The target is a DapH/DapD/GlmU-related protein from Anaerococcus.

Target sequence: MEYAYPINVGDNVWIGAGVTINPGVSIGENSVIGSSSVVTKDIPANSLAFGNPCRVIRKITEDDKLTNYNR

Starting antibody Fv, with VH and VL each numbered sequentially: VH: EVQLVESGGGLVQPGGSLRLSCAASGFTLSDFMIHWVRQAPGKGLEWVASIFTDVNFTSYADSVKGRFTISADTSKNTAYLQMNSLRAEDTAVYYCARENFHYDPYSPRIDGMDYWGQGTLVTVSS VL: DIQMTQSPSSLSASVGDRVTITCRASQSLYSVLAWYQQKPGKAPKLLIYSAKNLYSGVPSRFSGSRSGTDFTLTISSLQPEDFATYYCQQLDLVSMLNTFGQGTKVEIK

Predicted structure:
């Protein structure tokens, strides 16, 4: 018998270096996960999150983005 | 009154160790990100390290990674910088500063270091 | 590797002049930026946070703006007490690293 606990990552998610994501976690679109975080629970869309355990700190907005990186 | 007071600076030989303290009053230290920022004589500001105890977060500049350790004792409302393997280029005034990094979708937040201590001088010299 | 290019490194101006200082971000996808004033022998003071927001108690002659990767601090009418060094500071939200610009020394003629 085989078990699979997928990690699901939405569109336009940015993940810093050294991040650990537990099995079964979903990260919503447009979210930013700060370096060295340990993601143990789902992260909603449009979130800035970091820490161990990783927590949502605030929303990511257009004011946070430097333009044209998606090209 | 919000206040940060650094202490523990002094003269130390290369390869030596020193521990700086940042005593906070007028606010709960664990509610804020605490930074160490240094300034070598006649030079600009250089970020060194940050701690946000509420989320068990620490971060370090590449220049100090592996040699310096930031920590906090929330019962004493004090942050620390343990500096090991000190080098001449670590000579600087060391400031601690706080940053309000709270999540609140309905309140303005400040992405900046709004309160600073007076600084403590570390001199690394033979 | 995140770098902040701050310009100019120094300038001389007269009381009443409009002064503009620029920082350019590089190699960053998401960032926030703050501006600080520092006088000799003193700790820095926060002026502008999140690129555009005036910190409490800071005179309204100070303002911040952003165009793409260029961030600007403006002093609309320079006063004698504005003689200081100014720094920008960027936090990269992905790496969680902070970087200060090299500083701009404002001297009054």
């Amino acid at each position: 018998m085989e078990y699979a606990y997928p990690i699901n990552v939405g569109d336009n998610v940015w993940i810093g270096a050294g991040v650990t994501i537990n099995p079964g976690v979903s990260i919503g679109e447009n979210s930013v996960i700060g370096s060295s975080s340990v993601v143990t629970k789902d992260i909603p869309a449009n979130s800035l999150a970091f820490g161990n355990p990783c927590r949502v700190i605030r929303k990511i907005t257009e004011d946070d983005k430097l333009t044209n990186y998606n090209r | 009154e919000v206040q940060l007071v650094e202490s523990g600076g002094g003269l130390v030989q290369p390869g030596g160790s020193l521990r700086l303290s940042c005593a906070a009053s007028g606010f709960t230290l664990s509610d804020f990100m605490i930074h160490w920022v240094r300034q070598a004589p006649g030079k600009g500001l250089e970020w060194v390290a940050s701690i946000f105890t509420d989320v068990n977060f620490t971060s370090y500049a590449d220049s100090v990674k592996g040699r310096f350790t930031i920590s906090a004792d929330t019962s004493k409302n004090t942050a620390y910088l343990q500096m090991n393997s000190l080098r001449a280029e670590d000579t600087a005034v060391y400031y601690c500063a706080r940053e309000n990094f709270h999540y609140d979708p309905y309140s303005p937040r400040i992405d900046g270091m709004d309160y600073w201590g007076q600084g403590t001088l570390v001199t690394v010299s033979s | 590797d995140i770098q902040m290019t701050q310009s100019p490194s120094s300038l001389s101006a007269s009381v009443g002049d409009r002064v503009t200082i620029t920082c350019r971000a590089s190699q960053s996808l998401y960032s926030v930026l703050a501006w600080y004033q520092q006088k000799p022998g003193k700790a820095p003071k926060l002026l502008i946070y999140s690129a555009k927001n005036l910190y409490s108690g800071v005179p309204s002659r100070f303002s911040g703006s952003r165009s793409g990767t260029d961030f600007t601090l403006t002093i609309s009418s320079l006063q004698p007490e504005d003689f200081a060094t100014y720094y920008c500071q960027q936090l990269d939200l992905v790496s969680m690293l902070n970087t200060f610009g090299q500083g701009t020394k404002v001297e009054i003629k």

All structures and outcomes here are computed, and none is confirmed by experiment.

Is VH M33->W + VL L29->P predicted to help or harm binding? Neither, really. Tryptophan rests against target F50 as methionine did. Proline keeps leucine's contacts with target W14 and Y69 and its backbone hydrogen bond to target L66. The starting design remains the incumbent, the best design so far, on which each mutant is built.

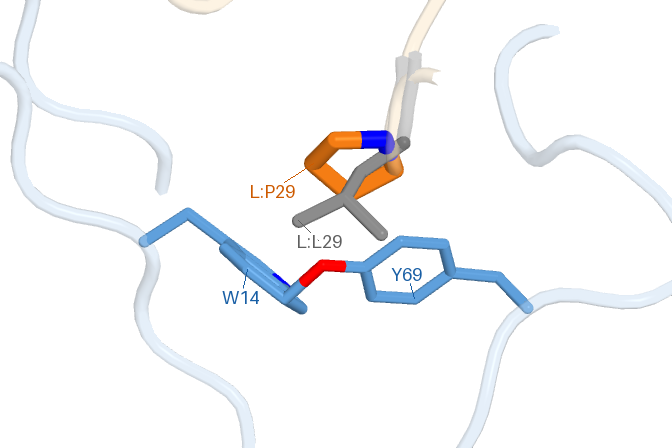
VL L29->P is shown with the old side chain gray, the new one orange, and target W14 and Y69 blue. These views use one predicted model apiece and draw its polar contacts as dashes; the description keeps to bonds found in a majority of the models.

For predicted binding, is VH F101->P + VL Y30->S an upgrade or a downgrade? A large downgrade. In the incumbent, VH F101 covers target L48, F50 and I57, while VL Y30 nestles among target W14, V32, I60, D64 and K65. Without these rings, the binder cannot be placed reliably. Lost hydrophobic packing is a likely cause, though either mutation could be responsible.

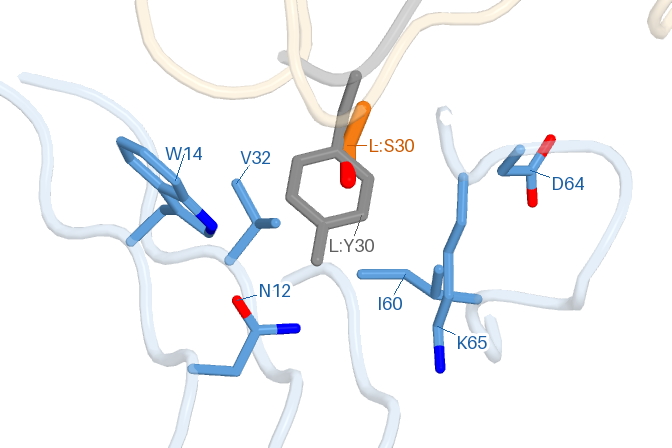
VL Y30->S appears among target W14, V32, I60, D64 and K65.

Would VH M33->D + VL S95->R be expected to bind less well than the incumbent? Yes, less well. Aspartate gives up methionine's contact with target F50, and VH F52 and F101 lose that ring too. VL S95 only grazed target S35, and arginine finds no lasting partner. A charge probably suits the hydrophobic cluster around target F50 poorly.

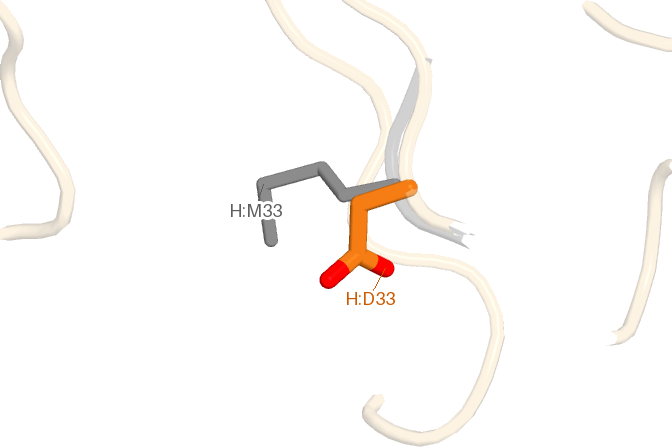
VH M33->D is shown with the old binder overlaid on the new pose and no target residue near enough to draw.

Does VH F57->S + VH Y103->I improve predicted binding? No, it stays about the same. Serine still touches target F50. Isoleucine keeps the backbone hydrogen bond to target I57 and the contact with target R58, and adds packing against target V56 and I57. A gain could be masking a loss, but the pair cannot show that.

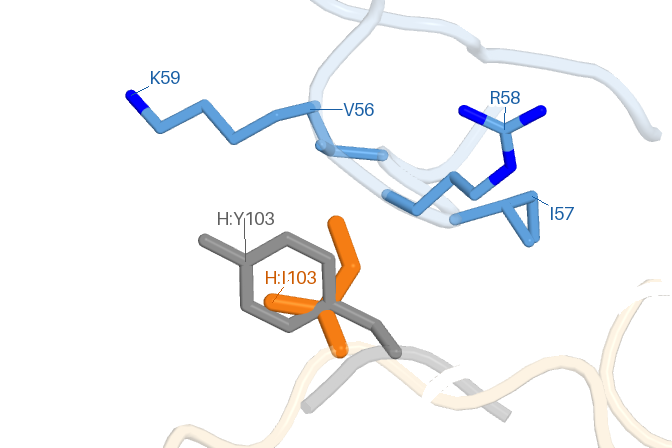
VH Y103->I lies alongside target V56, I57, R58 and K59.

Is VH F57->L enhancing, neutral or detrimental for modelled affinity? Detrimental. Leucine still meets target F50, but VH M33 no longer does, suggesting a disturbance of the neighboring packing. Since serine was tolerated here in a paired mutant, an aromatic ring may not be essential.

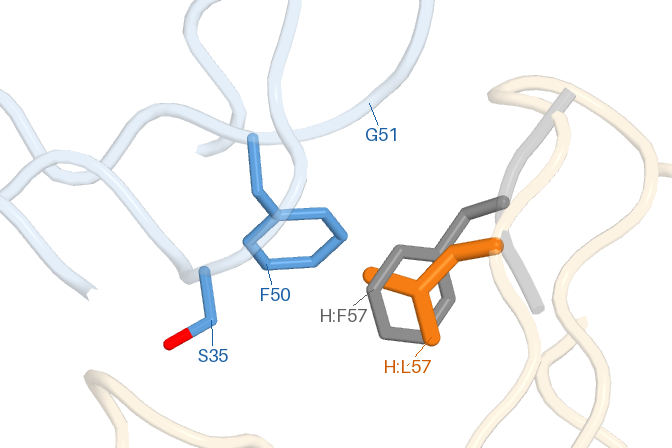
VH F57->L is drawn with target S35, F50 and G51.

What is the predicted binding outcome of VL L29->I? An improvement, and this mutant becomes the incumbent. The CDR-L1 residue keeps its contact with target W14 and its backbone bond to target L66, while letting go of target Y69. Elsewhere, VH D54 gains a backbone hydrogen bond with target R55. Isoleucine branches nearer the backbone than leucine, which may help settle the loop.

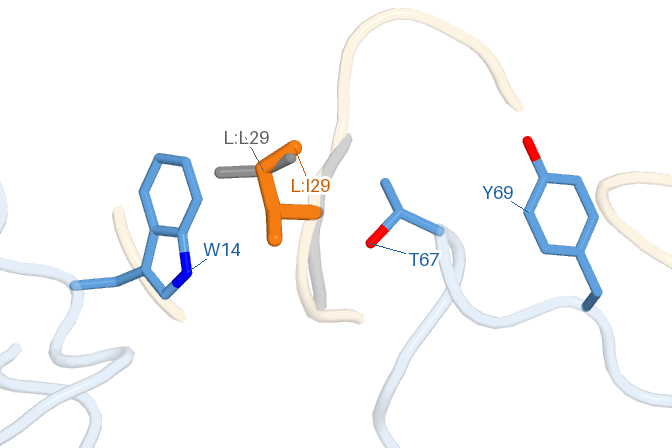
VL L29->I sits near target W14, T67 and Y69.

Should we expect VL L93->Y to help or harm binding? It harms it. Leucine in CDR-L3 lies against target L48 and D64. Tyrosine keeps both, reaches target V32 and I60, and hydrogen-bonds to target D64, while VL V94 gains packing too. These richer contacts do not explain the decline, though fitting the larger ring may carry a cost.

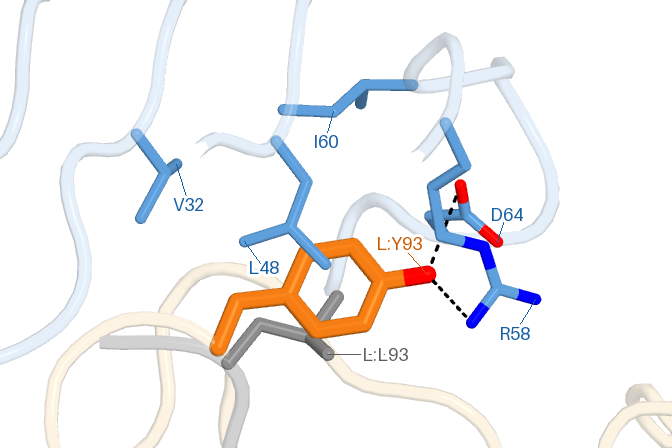
VL L93->Y is shown among target V32, L48, R58, I60 and D64.

Is VH M33->E + VL S31->T an upgrade or a downgrade in computed binding? A downgrade. Threonine preserves the backbone bond to target D64 and adds contact with target L66, but glutamate leaves target F50. VL Y30 also loses target W14, and hydrogen bonds to target R55 and S35 drop away. Another acid at VH 33 accompanies another decline, making it the likelier culprit.

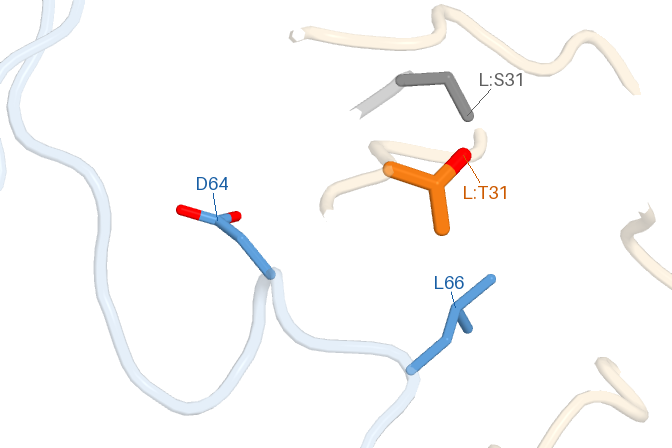
VL S31->T appears beside target D64 and L66.

Would VH F101->L + VL I29->V bind less well than the incumbent? No, it is predicted to bind better, and both mutations carry forward. In the incumbent, VH F101 in CDR-H3 now rests only on target I57, whereas leucine meets target F50. Valine retains isoleucine's contacts with target W14 and L66. The smaller hydrophobic side chains may fit more comfortably, but their contributions cannot be separated.

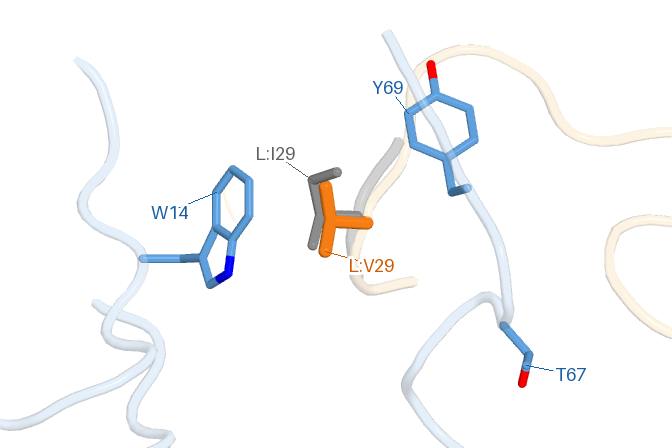
VL I29->V is drawn near target W14, T67 and Y69.

Does VL S31->A + VL L91->W make for better binding? Yes, predicted binding goes up, giving a new incumbent. Alanine keeps the backbone bond to target D64 and adds packing against target L66. VL L91 had no stable partner, but tryptophan reaches target F50. VH L101 also picks up target I57, and VL M96 picks up target S35. Either mutation could help by burying more nonpolar surface.

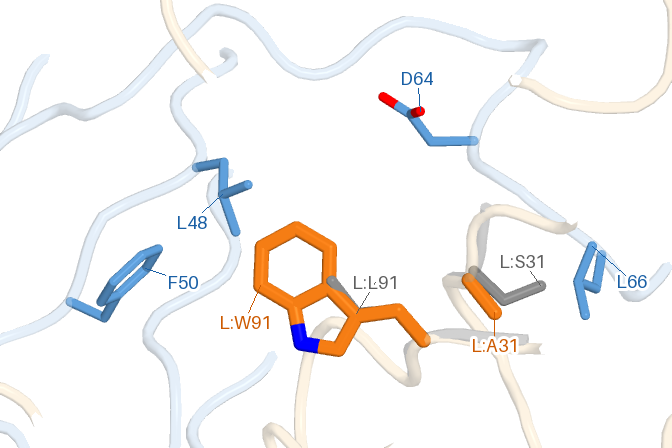
VL S31->A + VL L91->W is shown with target L48, F50, D64 and L66.

How would you class VL Y30->E + VL L93->S for predicted affinity: enhancing, neutral or detrimental? Strongly detrimental. Glutamate holds none of tyrosine's contacts around target W14, V32 and I60. Serine trades target L48 and D64 for F50, and the binder docks differently. As with the earlier replacement of VL Y30, the result suggests a lost anchor, although a second mutation again clouds the cause.

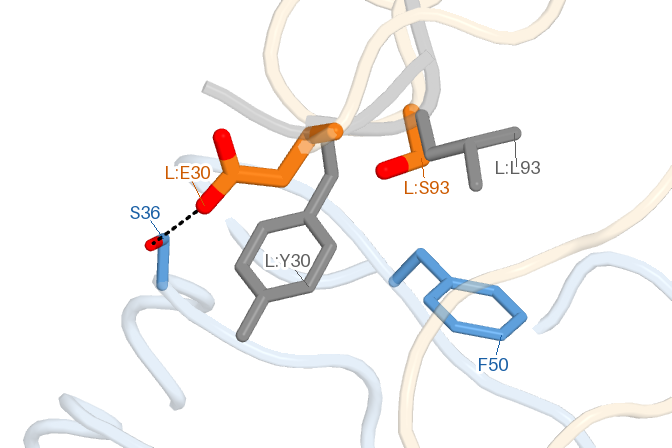
VL Y30->E + VL L93->S appears with target S36 and F50, the old binder overlaid on the new pose.

What does VH N56->L + VL W91->Y do to modelled binding? It reduces it. Asparagine hydrogen-bonds to the backbone of target N52, which leucine's nonpolar side chain can only brush. Tyrosine, with its smaller ring system, loses tryptophan's hold on target F50. Either loss could account for the result.

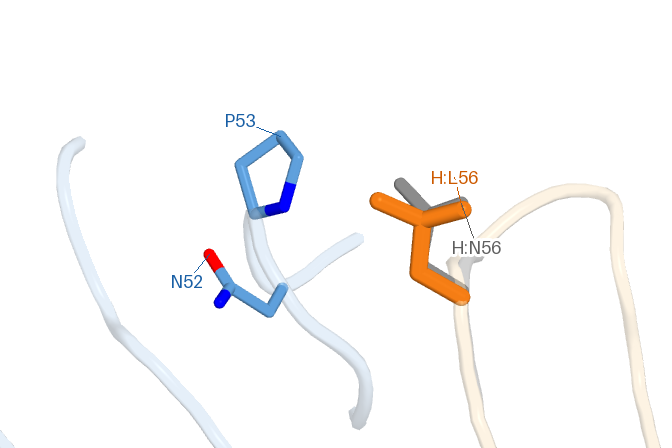
VH N56->L sits beside target N52 and P53.

Does VH S107->T help or harm predicted binding? Neither, really. Neither serine nor threonine at this CDR-H3 position engages the target consistently, so the extra methyl group probably has little to act on. The incumbent stays.

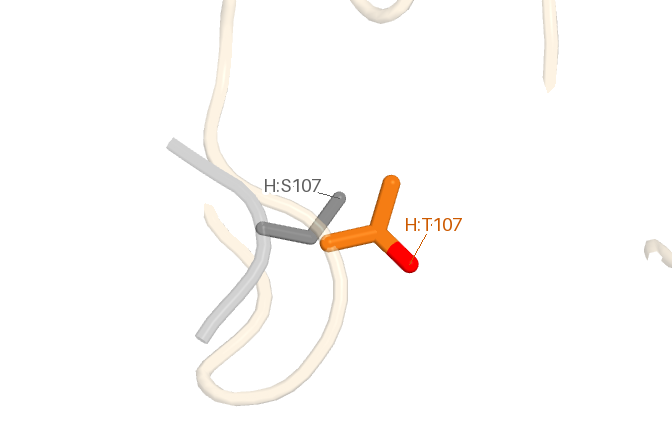
VH S107->T is shown with no target residue close enough to draw.

Is VL S28->L + VL V29->L an expected upgrade or downgrade for binding? A downgrade. VL S28 skims target L66 and T67, and its replacement skims only L66. At VL 29, leucine makes the same contacts as valine with target W14 and L66. The contacts offer little explanation, but the result fits the earlier hint that VL 29 prefers branching near the backbone.

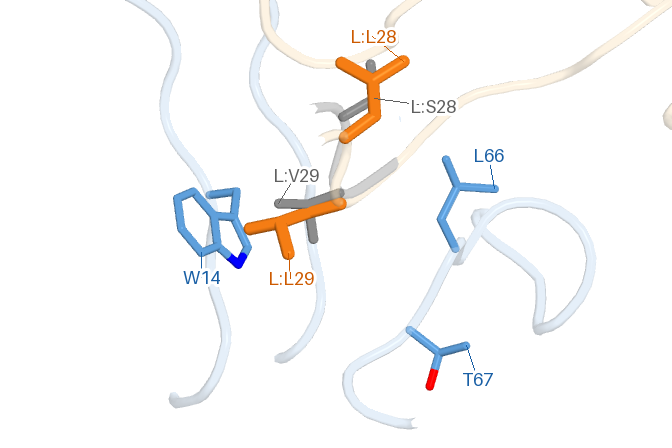
VL S28->L + VL V29->L lies near target W14, L66 and T67.

Would VH D54->E + VL S95->F be predicted to bind less well? No, about as well, so the incumbent stands. Glutamate preserves the salt bridge and backbone hydrogen bond with target R55, which apparently accepts either length of acid. Phenylalanine only brushes target A17 and S35, adding little to serine's glancing contact.

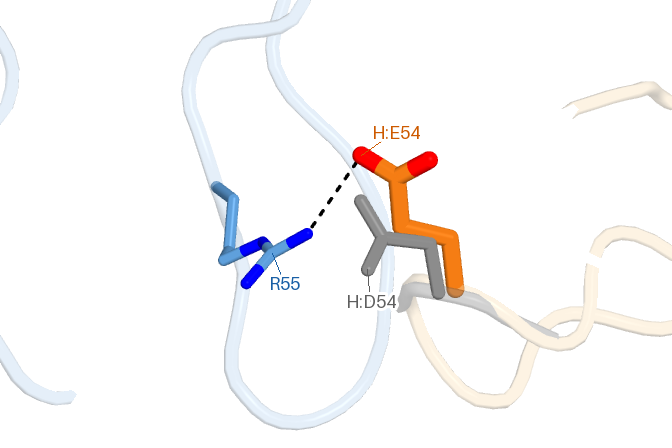
VH D54->E is drawn with target R55.

Does VH V55->G strengthen computed binding? No, it stays about the same, and valine is kept. Glycine sheds the packing against target F50, G51 and R55 but retains the backbone bond to target N52. VH D54 loses its salt bridge, and VH L101 loses target I57. The contacts do not explain why so much can go at so little cost.

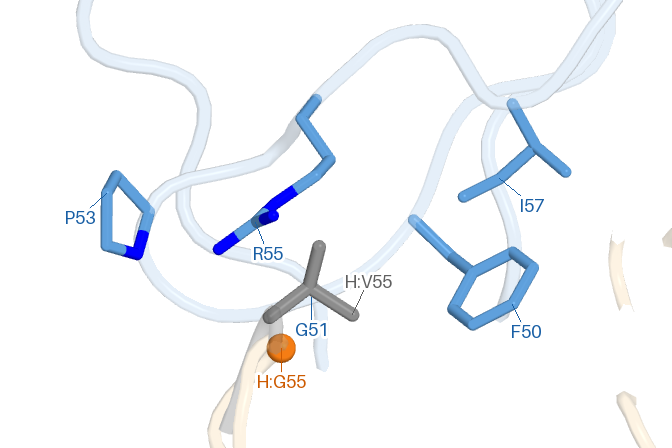
VH V55->G appears among target F50, G51, P53, R55 and I57.

The best design overall carries VH F101->L + VL L29->V + VL S31->A + VL L91->W. It is predicted to bind far better than the start, with a confidently modelled interface.

Final sequence: VH: EVQLVESGGGLVQPGGSLRLSCAASGFTLSDFMIHWVRQAPGKGLEWVASIFTDVNFTSYADSVKGRFTISADTSKNTAYLQMNSLRAEDTAVYYCARENLHYDPYSPRIDGMDYWGQGTLVTVSS VL: DIQMTQSPSSLSASVGDRVTITCRASQSVYAVLAWYQQKPGKAPKLLIYSAKNLYSGVPSRFSGSRSGTDFTLTISSLQPEDFATYYCQQWDLVSMLNTFGQGTKVEIK

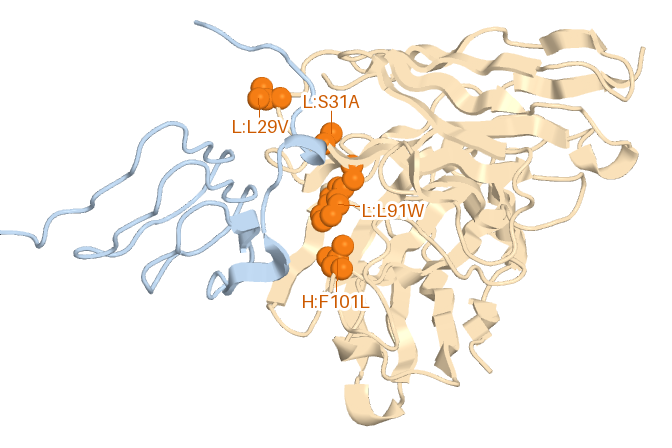
The final complex is shown with the target pale blue, the binder pale orange, and side chains that differ from the start as orange spheres.

The predictions favor a binder that surrounds target F50 with hydrophobic side chains: VH M33, F52, F57 and L101, together with VL W91 and M96. They also favor a tyrosine at VL 30 across target W14, V32 and I60, with valine or isoleucine at VL 29 and leucine at VL 93. Alanine fits at VL 31, next to target L66. Many of these preferences come from paired mutations, so individual credit remains uncertain.

Polar contacts frame this packing. The backbones of VL 29 and 31 bond to target L66 and D64, VH 55 and 56 bond to target N52, and an acid at VH 54 faces target R55, though that salt bridge appears dispensable.

The predictions argue against acids at VH 33, leucine at VH 57, and tyrosine at VL 93. They also counsel caution over proline at VH 101, serine at VL 93, giving up VH N56 together with VL W91, and above all replacing VL Y30 with a small or charged residue.